# A nanobody against a dienelactone hydrolase family protein

The target, a dienelactone hydrolase family protein from Micrococcales: MAILQALVSRLLSEEGVLSVSVTGFCYGGTFSYALALAEPRLASAVPFYGHCTASDEELAALEVAVLAFYGDQDAPLMEQVPRIREATAGKDVELVVYPGAGHAFFNDSNDGTYDEAAATDAWPRALAFLRAHAI

The starting nanobody: QVQLQESGGGLVQPGGSLRLSCAASGSIYRIRVMGWYRQTPGNQRELVATIFSNGNTDYADSLKGRFTISRENAENTVYLQMNSLKPEDTAIYYCKYLIRGSRYEAEHYWGQGTQVTVSS

Predicted starting complex, target first:
Amino acid sequence: MAILQALVSRLLSEEGVLSVSVTGFCYGGTFSYALALAEPRLASAVPFYGHCTASDEELAALEVAVLAFYGDQDAPLMEQVPRIREATAGKDVELVVYPGAGHAFFNDSNDGTYDEAAATDAWPRALAFLRAHAI
Amino acid sequence: QVQLQESGGGLVQPGGSLRLSCAASGSIYRIRVMGWYRQTPGNQRELVATIFSNGNTDYADSLKGRFTISRENAENTVYLQMNSLKPEDTAIYYCKYLIRGSRYEAEHYWGQGTQVTVSS
Repeated sequence: MAILQALVSRLLSEEGVLSVSVTGFCYGGTFSYALALAEPRLASAVPFYGHCTASDEELAALEVAVLAFYGDQDAPLMEQVPRIREATAGKDVELVVYPGAGHAFFNDSNDGTYDEAAATDAWPRALAFLRAHAI
Repeated sequence: QVQLQESGGGLVQPGGSLRLSCAASGSIYRIRVMGWYRQTPGNQRELVATIFSNGNTDYADSLKGRFTISRENAENTVYLQMNSLKPEDTAIYYCKYLIRGSRYEAEHYWGQGTQVTVSS
């Protein structure tokens, strides 16, 4: 985590950089959650099918904007979704769950996991969310 | 400085309807989340409904179907339409805004509350 926070500091020191956001997939989604919880200077985070390791108390303290994407066939992650929703109720945190999609539904190089309907819906939403926190 | 003003509360008979409004004024940069909470004496505030800047909504499970949250984008106003009101809906209703400043700092604002009383 300290390396990612140092990178955020480095990016924010660059001329012309107004904000820093994070997105990632699978393990990158897990780190996107973790960075949002540890780094209040982050403008936003967009985890794709990421595991959230935070306690309810840590989630209650979350102030970074989060848009998270999941597939409802991803059973280990689906077990977390009700708890995360409860702990972040009223925060700028939105969890989107795609029916029929599994883990790694965004990976278009893997026919076994790719879900075109979910991926083509998620990406414009992710871009709109990131743009809303870029300016 | 942001100020929230609720209106639309009052006394109503069971089965009746009320529409709550909450208008924001002041130095408003970017509204991200608007919501309604309610509180009865001796209890914590409970979430009633939220609406995100993208228009998506979320409701407390027990209230879904009777209450509808909506917003007027041009007026920085959030509404709560409450239908089929029951005596257990009697509470002080608070609006809450989450507003982000130009450095993305989260700013939480609460209204002062409006009383809703459902009694025959």

Residues are numbered sequentially along each chain, without an antibody numbering scheme. All structures here, and all verdicts on whether a change helps or hurts binding, come from computation rather than measurement.

The site includes target loop residues A89 to D92, strand residues V93 and E94, a loop carrying E63, and the C-terminal stretch from A132 to I135. The binder's CDR1 meets target D92 and the C-terminus, its CDR2 lies against the strand, and its CDR3 reaches target E63, K91, D92 and the C-terminus. Every replacement is made in the binder, starting from the best design so far.

## The strand and the acidic loops

The first mutant is F52M, in CDR2, where the phenylalanine rests against target V93 and E94. After this replacement, the predicted affinity is lower, so F52 stays. The mutant has no reliable pose from which to read contacts. Methionine is also hydrophobic, but a flexible chain may cover the strand less well than a flat ring.

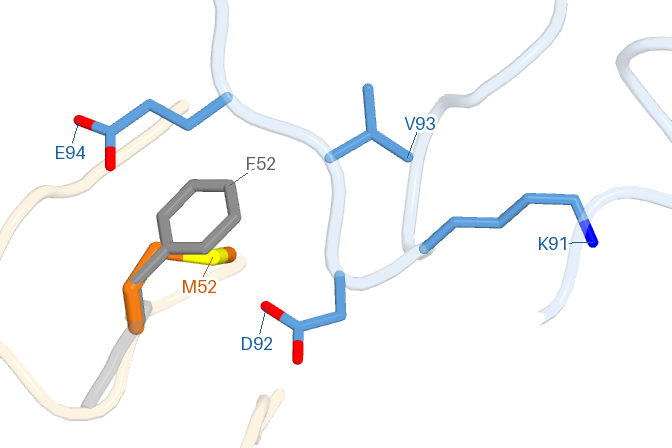
F52M overlaid on the earlier pose near target V93 and E94, with the old side chain gray, the new one orange and target residues blue. Here and below, any dashes link polar atoms that lie close in one sampled model; the description keeps to bonds found in a majority of the models.

The next mutant combines R32Y, K96H and Y104F. Binder R32 forms a salt bridge with target D92 and a hydrogen bond to H133, while binder K96 only grazes target G90. Binder Y104 lies against target S19, A43 and H133 and hydrogen bonds to the backbone of H133, A134 and I135. The combination is predicted to weaken binding and is dropped. Its placement is uncertain. Losing the tyrosine hydroxyl could matter, but the three effects cannot be separated.

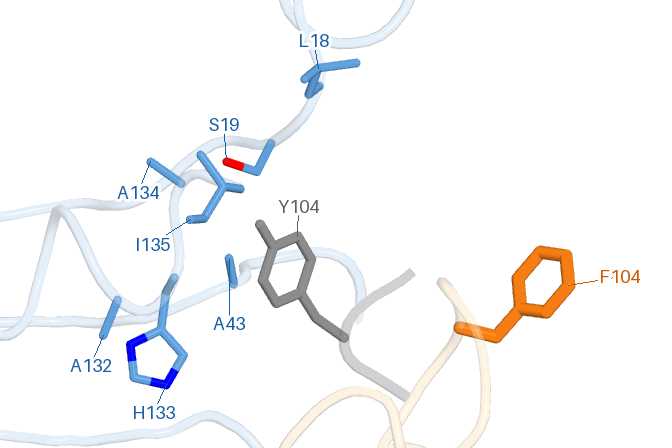
Y104F overlaid on the earlier pose near target S19, A43 and H133 to I135.

V33N changes a CDR1 valine that sits against target D92. My read of the prediction is a probable loss in affinity, and the valine remains. No dependable pose emerges. A polar amide might seem a natural neighbor for aspartate, but this position may need a compact, nonpolar shape more than a hydrogen bond.

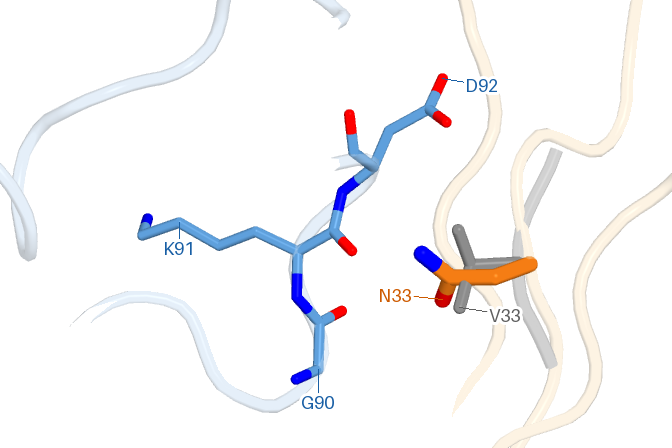
V33N overlaid on the earlier pose beside target G90, K91 and D92.

In CDR3, H108 hydrogen bonds to target E63. If you make H108K, predicted binding goes down, so histidine is kept. The complex cannot be modelled with confidence. Lysine offers a complementary charge, but it may not reproduce the geometry of the shorter, stiffer histidine.

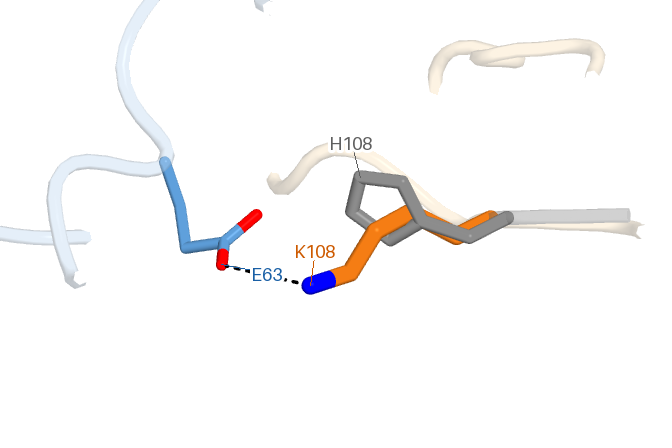
H108K beside target E63.

D58E lengthens a CDR2 side chain that has no consistent contact with the target. Against the best design so far, this mutant is predicted to be a better binder, and it is carried forward. E58 makes no lasting contact either, so the contacts do not explain the gain.

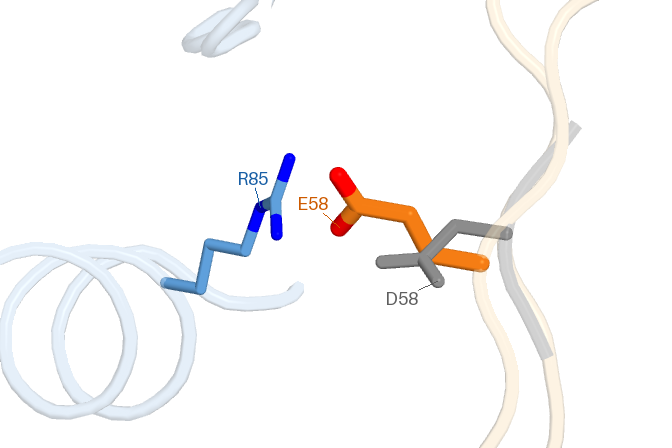
D58E with target R85.

V33I, F52Y and E58D come together. Binder V33 touches target D92, binder F52 covers target V93 and E94, and binder E58 has no regular partner. After these replacements, the computed affinity is much lower, and none is kept. There is no trustworthy pose. The return to aspartate undoes the previous gain, and extra bulk at 33 or 52 may add to the cost. Conservative replacements are not automatically harmless.

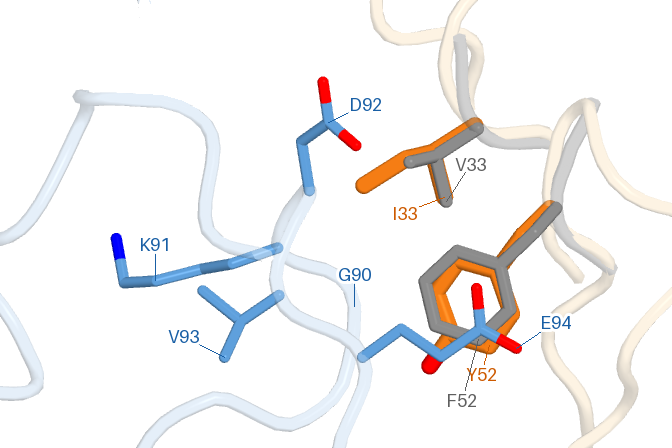
F52Y and V33I overlaid on the earlier pose along target G90 to E94.

## The C-terminal patch

S102P, Y104W and E105R all fall in CDR3. Binder S102 and E105 have no steady partners, while Y104 lies against target S19, A43, H133 and I135 and hydrogen bonds to the C-terminal backbone. This mutant is predicted to strengthen binding and becomes the best design so far.

Binder W104 now contacts target A43, A132, H133 and I135, keeping a backbone hydrogen bond only to I135. Binder P102 and R105 make no regular contacts, and binder L98 loses its contact with target K91. The broad indole may suit this patch, proline may stiffen the loop, and arginine may suit an acidic target. No one replacement can take the credit.

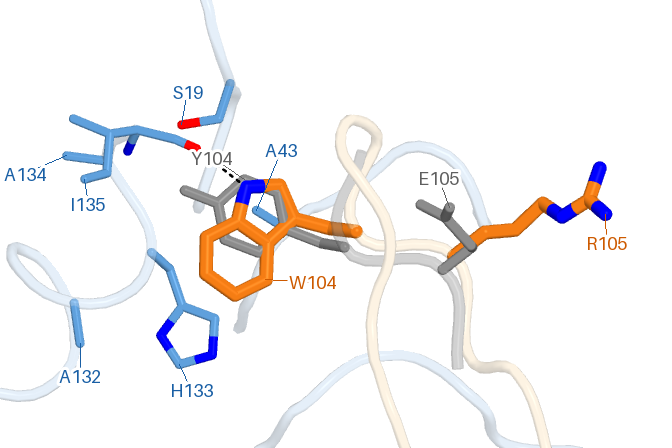
Y104W and E105R near target A43 and A132 to I135.

## Around target D92 and E94

N56S shortens a CDR2 residue that hydrogen bonds to target E94. The prediction points to a large loss in affinity, so N56 is retained. The mutant finds no convincing pose. Serine can also donate a hydrogen bond, but it probably lacks the reach of the asparagine amide.

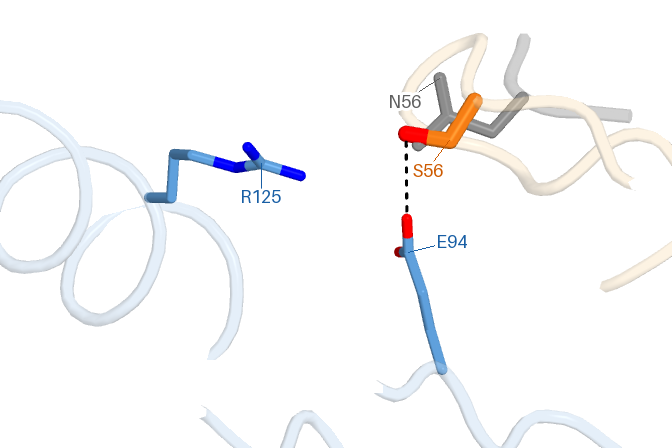
N56S with target E94 and R125.

Binder R32 lies against target D92 and forms a salt bridge with it. If you make R32S, predicted binding goes up, and this becomes the best design so far.

S32 only brushes target D92. Binder L47 gains contact with target G90, and binder N56 with target E94. Meanwhile, binder R100 loses a contact with target A65, and binder W104 loses its hydrogen bond to target I135. Since binder R100 also pairs with target D92, a second arginine may be dispensable, and removing its bulk may let the surfaces settle together. A modelled salt bridge is not always worth keeping.

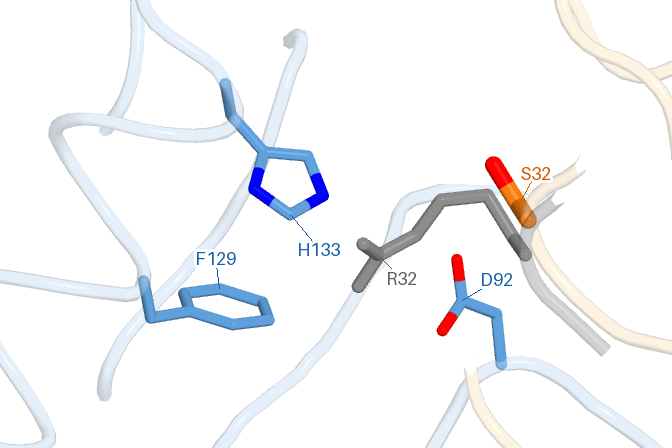
R32S with target D92, F129 and H133.

N54G removes the other CDR2 amide that hydrogen bonds to target E94. Compared with the best design so far, it is predicted to make a far poorer binder and is set aside.

G54 has no stable contact. Binder L47 loses target G90, and binder R100 no longer presses against target D92. New contacts do appear: binder S32 hydrogen bonds to target D92, binder E58 forms a salt bridge with target R85, and binder L98 meets target K91. They apparently cannot make up for the missing amide, and glycine may also loosen the loop.

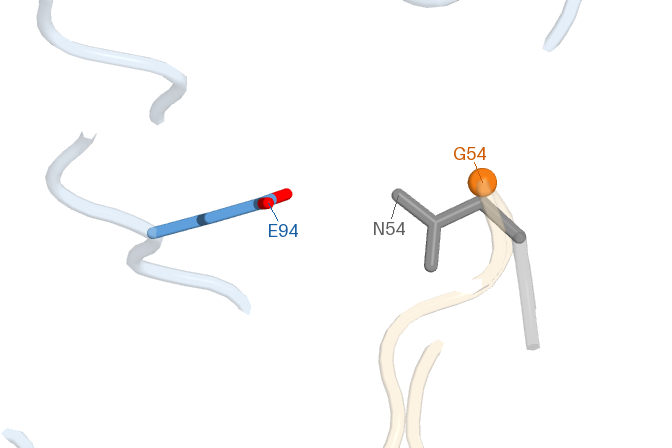
N54G beside target E94.

## CDR3 and the neighboring side chains

W104F shrinks the ring that lies on target A43, A132, H133 and I135. After this replacement, the predicted affinity is much lower, so tryptophan stays.

F104 touches target S19, A43, H133, A134 and I135 but misses A132, and binder R100 loses its close packing against target D92. Touching the patch is evidently not enough. Phenylalanine has neither the breadth of tryptophan nor the polar group that both tryptophan and tyrosine offer, and either could matter.

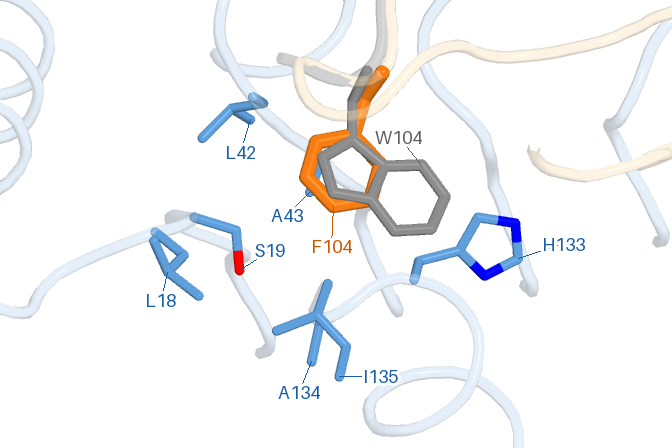
W104F among target S19, A43 and H133 to I135.

V33R puts a long, positive side chain where valine contacts target D92. It is predicted to weaken binding sharply and is not kept. No reliable complex is obtained. Arginine could pair with aspartate in principle, but as with asparagine, a snug nonpolar fit is probably lost.

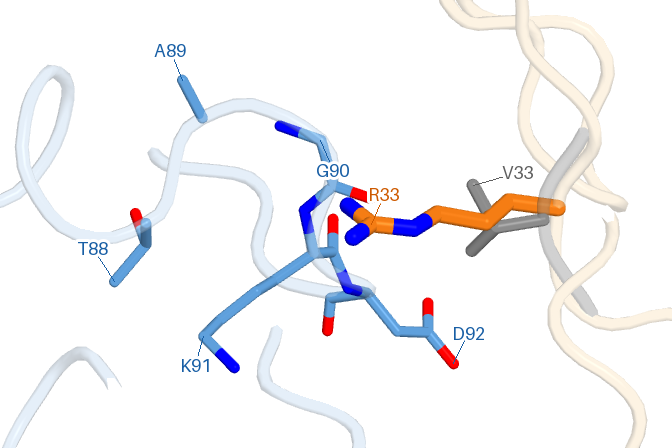
V33R overlaid on the earlier pose beside target T88 to D92.

The next mutant carries L98Y, A106H and H108M. Binder L98 grazes target D92, while binder A106 and H108 both sit against target E63, the histidine adding a hydrogen bond. I read the prediction as a large loss in affinity, and all three are dropped. The pose is unresolved. Methionine cannot replace that hydrogen bond, and the other two add bulk, but the blame cannot be divided.

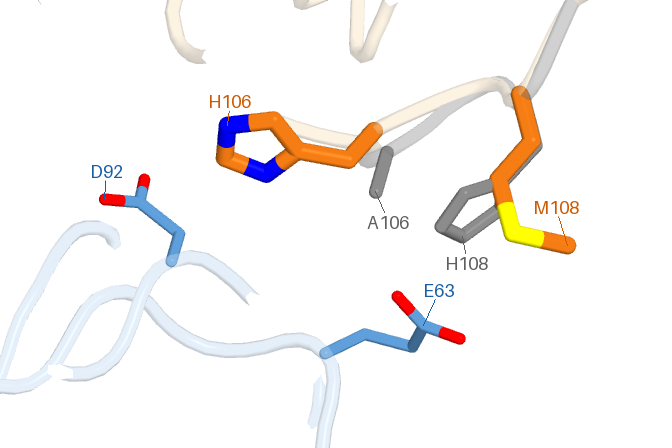
A106H and H108M overlaid on the earlier pose near target E63 and D92.

Binder R100 links two target loops, hydrogen bonding to the backbone of E63 while packing against D92 and forming a salt bridge with it. If you make R100L, predicted binding drops steeply, so arginine remains. The mutant has no well-defined placement. Leucine can supply neither polar interaction, which likely explains the loss.

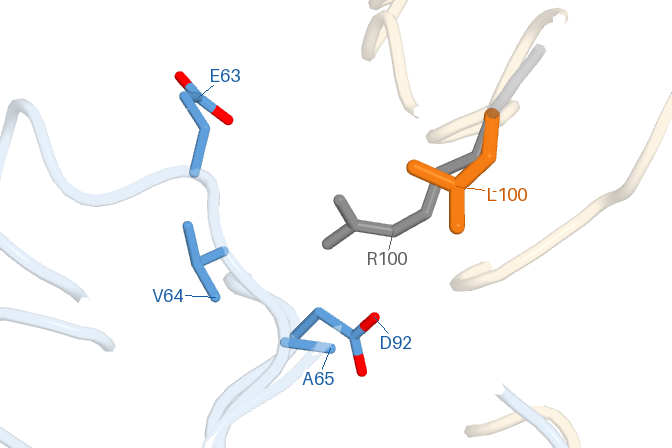
R100L overlaid on the earlier pose near target E63, A65 and D92.

## The strand face and its surroundings

F52T replaces the ring that now spans target D92, V93 and E94. Against the best design so far, it is predicted to leave a far poorer binder, and F52 is kept. With no dependable pose, the simplest inference is that threonine is too small to cover this stretch.

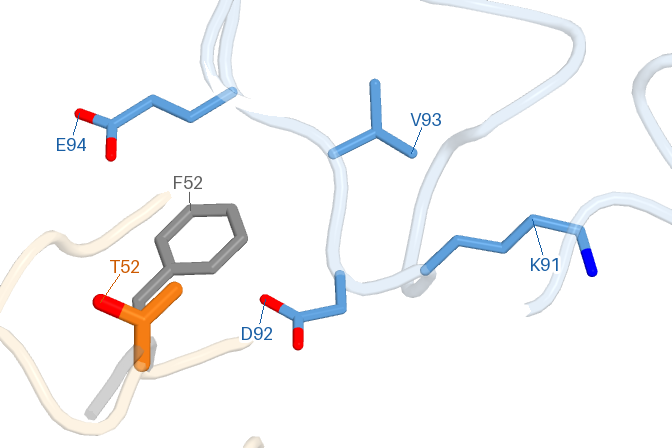
F52T overlaid on the earlier pose along target K91 to E94.

L98F enlarges a CDR3 residue that makes only glancing contact with target D92. After this replacement, the computed affinity is much lower, so leucine stays. The binder cannot be placed reliably. A light contact need not mean spare room, and the ring may crowd the interface or disturb CDR3.

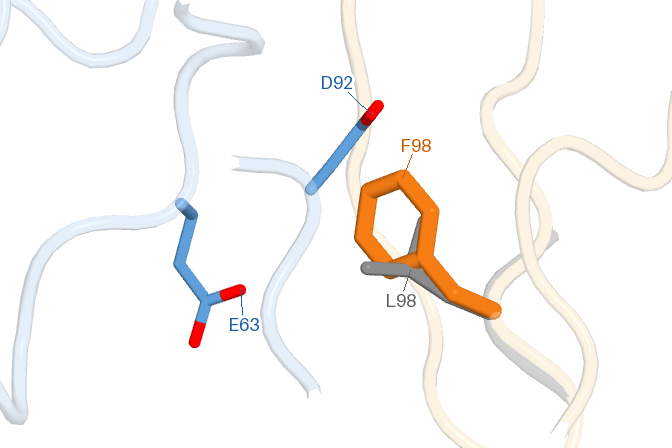
L98F overlaid on the earlier pose near target E63 and D92.

F52S puts a small polar residue in place of the ring on target D92, V93 and E94. It is predicted to weaken binding greatly and is discarded.

The binder shifts, leaving S52 just skimming target D92. Binder L47 loses target A89 and G90, and binder N54 loses its hydrogen bond to target E94. New hydrogen bonds run from binder S32 to target D92 and from binder R100 to the backbone of target L42 and A43. The ring thus seems to help position its neighbors as well as cover the strand.

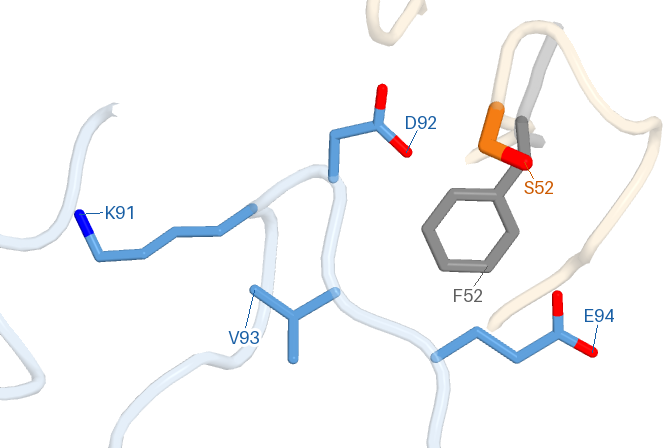
F52S beside target K91 to E94.

F52A, W104F and R105S are made together. Binder F52 covers the strand, binder W104 occupies the C-terminal patch, and binder R105 lightly touches target P40 and R41. The prediction suggests a large loss in affinity, and the mutant is not carried forward. It yields no credible pose. W104F was already costly alone, and alanine probably leaves the strand uncovered, so this says little about R105S.

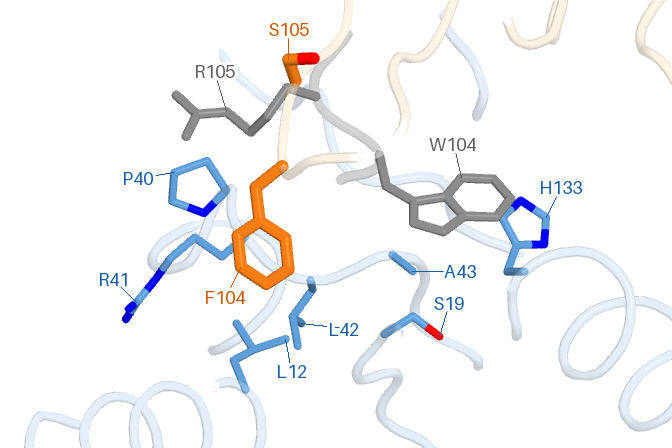
W104F and R105S overlaid on the earlier pose near target P40 to A43 and H133.

## What this target wants from a binder

The best design overall carries R32S, D58E, S102P, Y104W and E105R. Its interface is modelled with confidence, and it is predicted to bind far better than the starting nanobody.

Its sequence: QVQLQESGGGLVQPGGSLRLSCAASGSIYRISVMGWYRQTPGNQRELVATIFSNGNTEYADSLKGRFTISRENAENTVYLQMNSLKPEDTAIYYCKYLIRGPRWRAEHYWGQGTQVTVSS

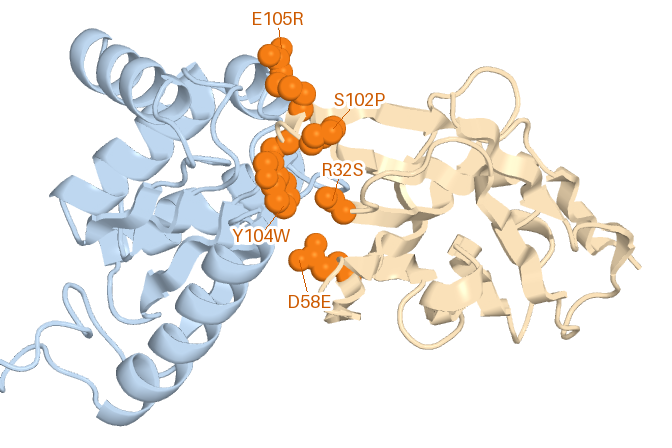
The final complex, with the target pale blue, the binder pale orange and the side chains that differ from the start as orange spheres.

The predictions favor two aromatic anchors on the binder: phenylalanine at 52 across target D92 to E94, and tryptophan at 104 against target A43 and the C-terminus. They also favor particular polar partners for the target's acidic residues: binder N54 and N56 for E94, binder R100 for D92 and the E63 backbone, and binder H108 for E63.

Around these, the predictions prefer valine at binder position 33, leucine at 98, serine over arginine at 32 and, for unclear reasons, glutamate over aspartate at 58. Binder P102 and R105 are supported only in combination with W104. Binder R30, L47 and A106 also contact the target but are never varied alone.

The changes to avoid, by these predictions, are shrinking either aromatic anchor, shortening the asparagines, removing the arginine at 100 and enlarging 33 or 98. Adding positive charge simply because an acidic residue is nearby is also disfavored: at this site, reach and fit appear to matter as much as charge.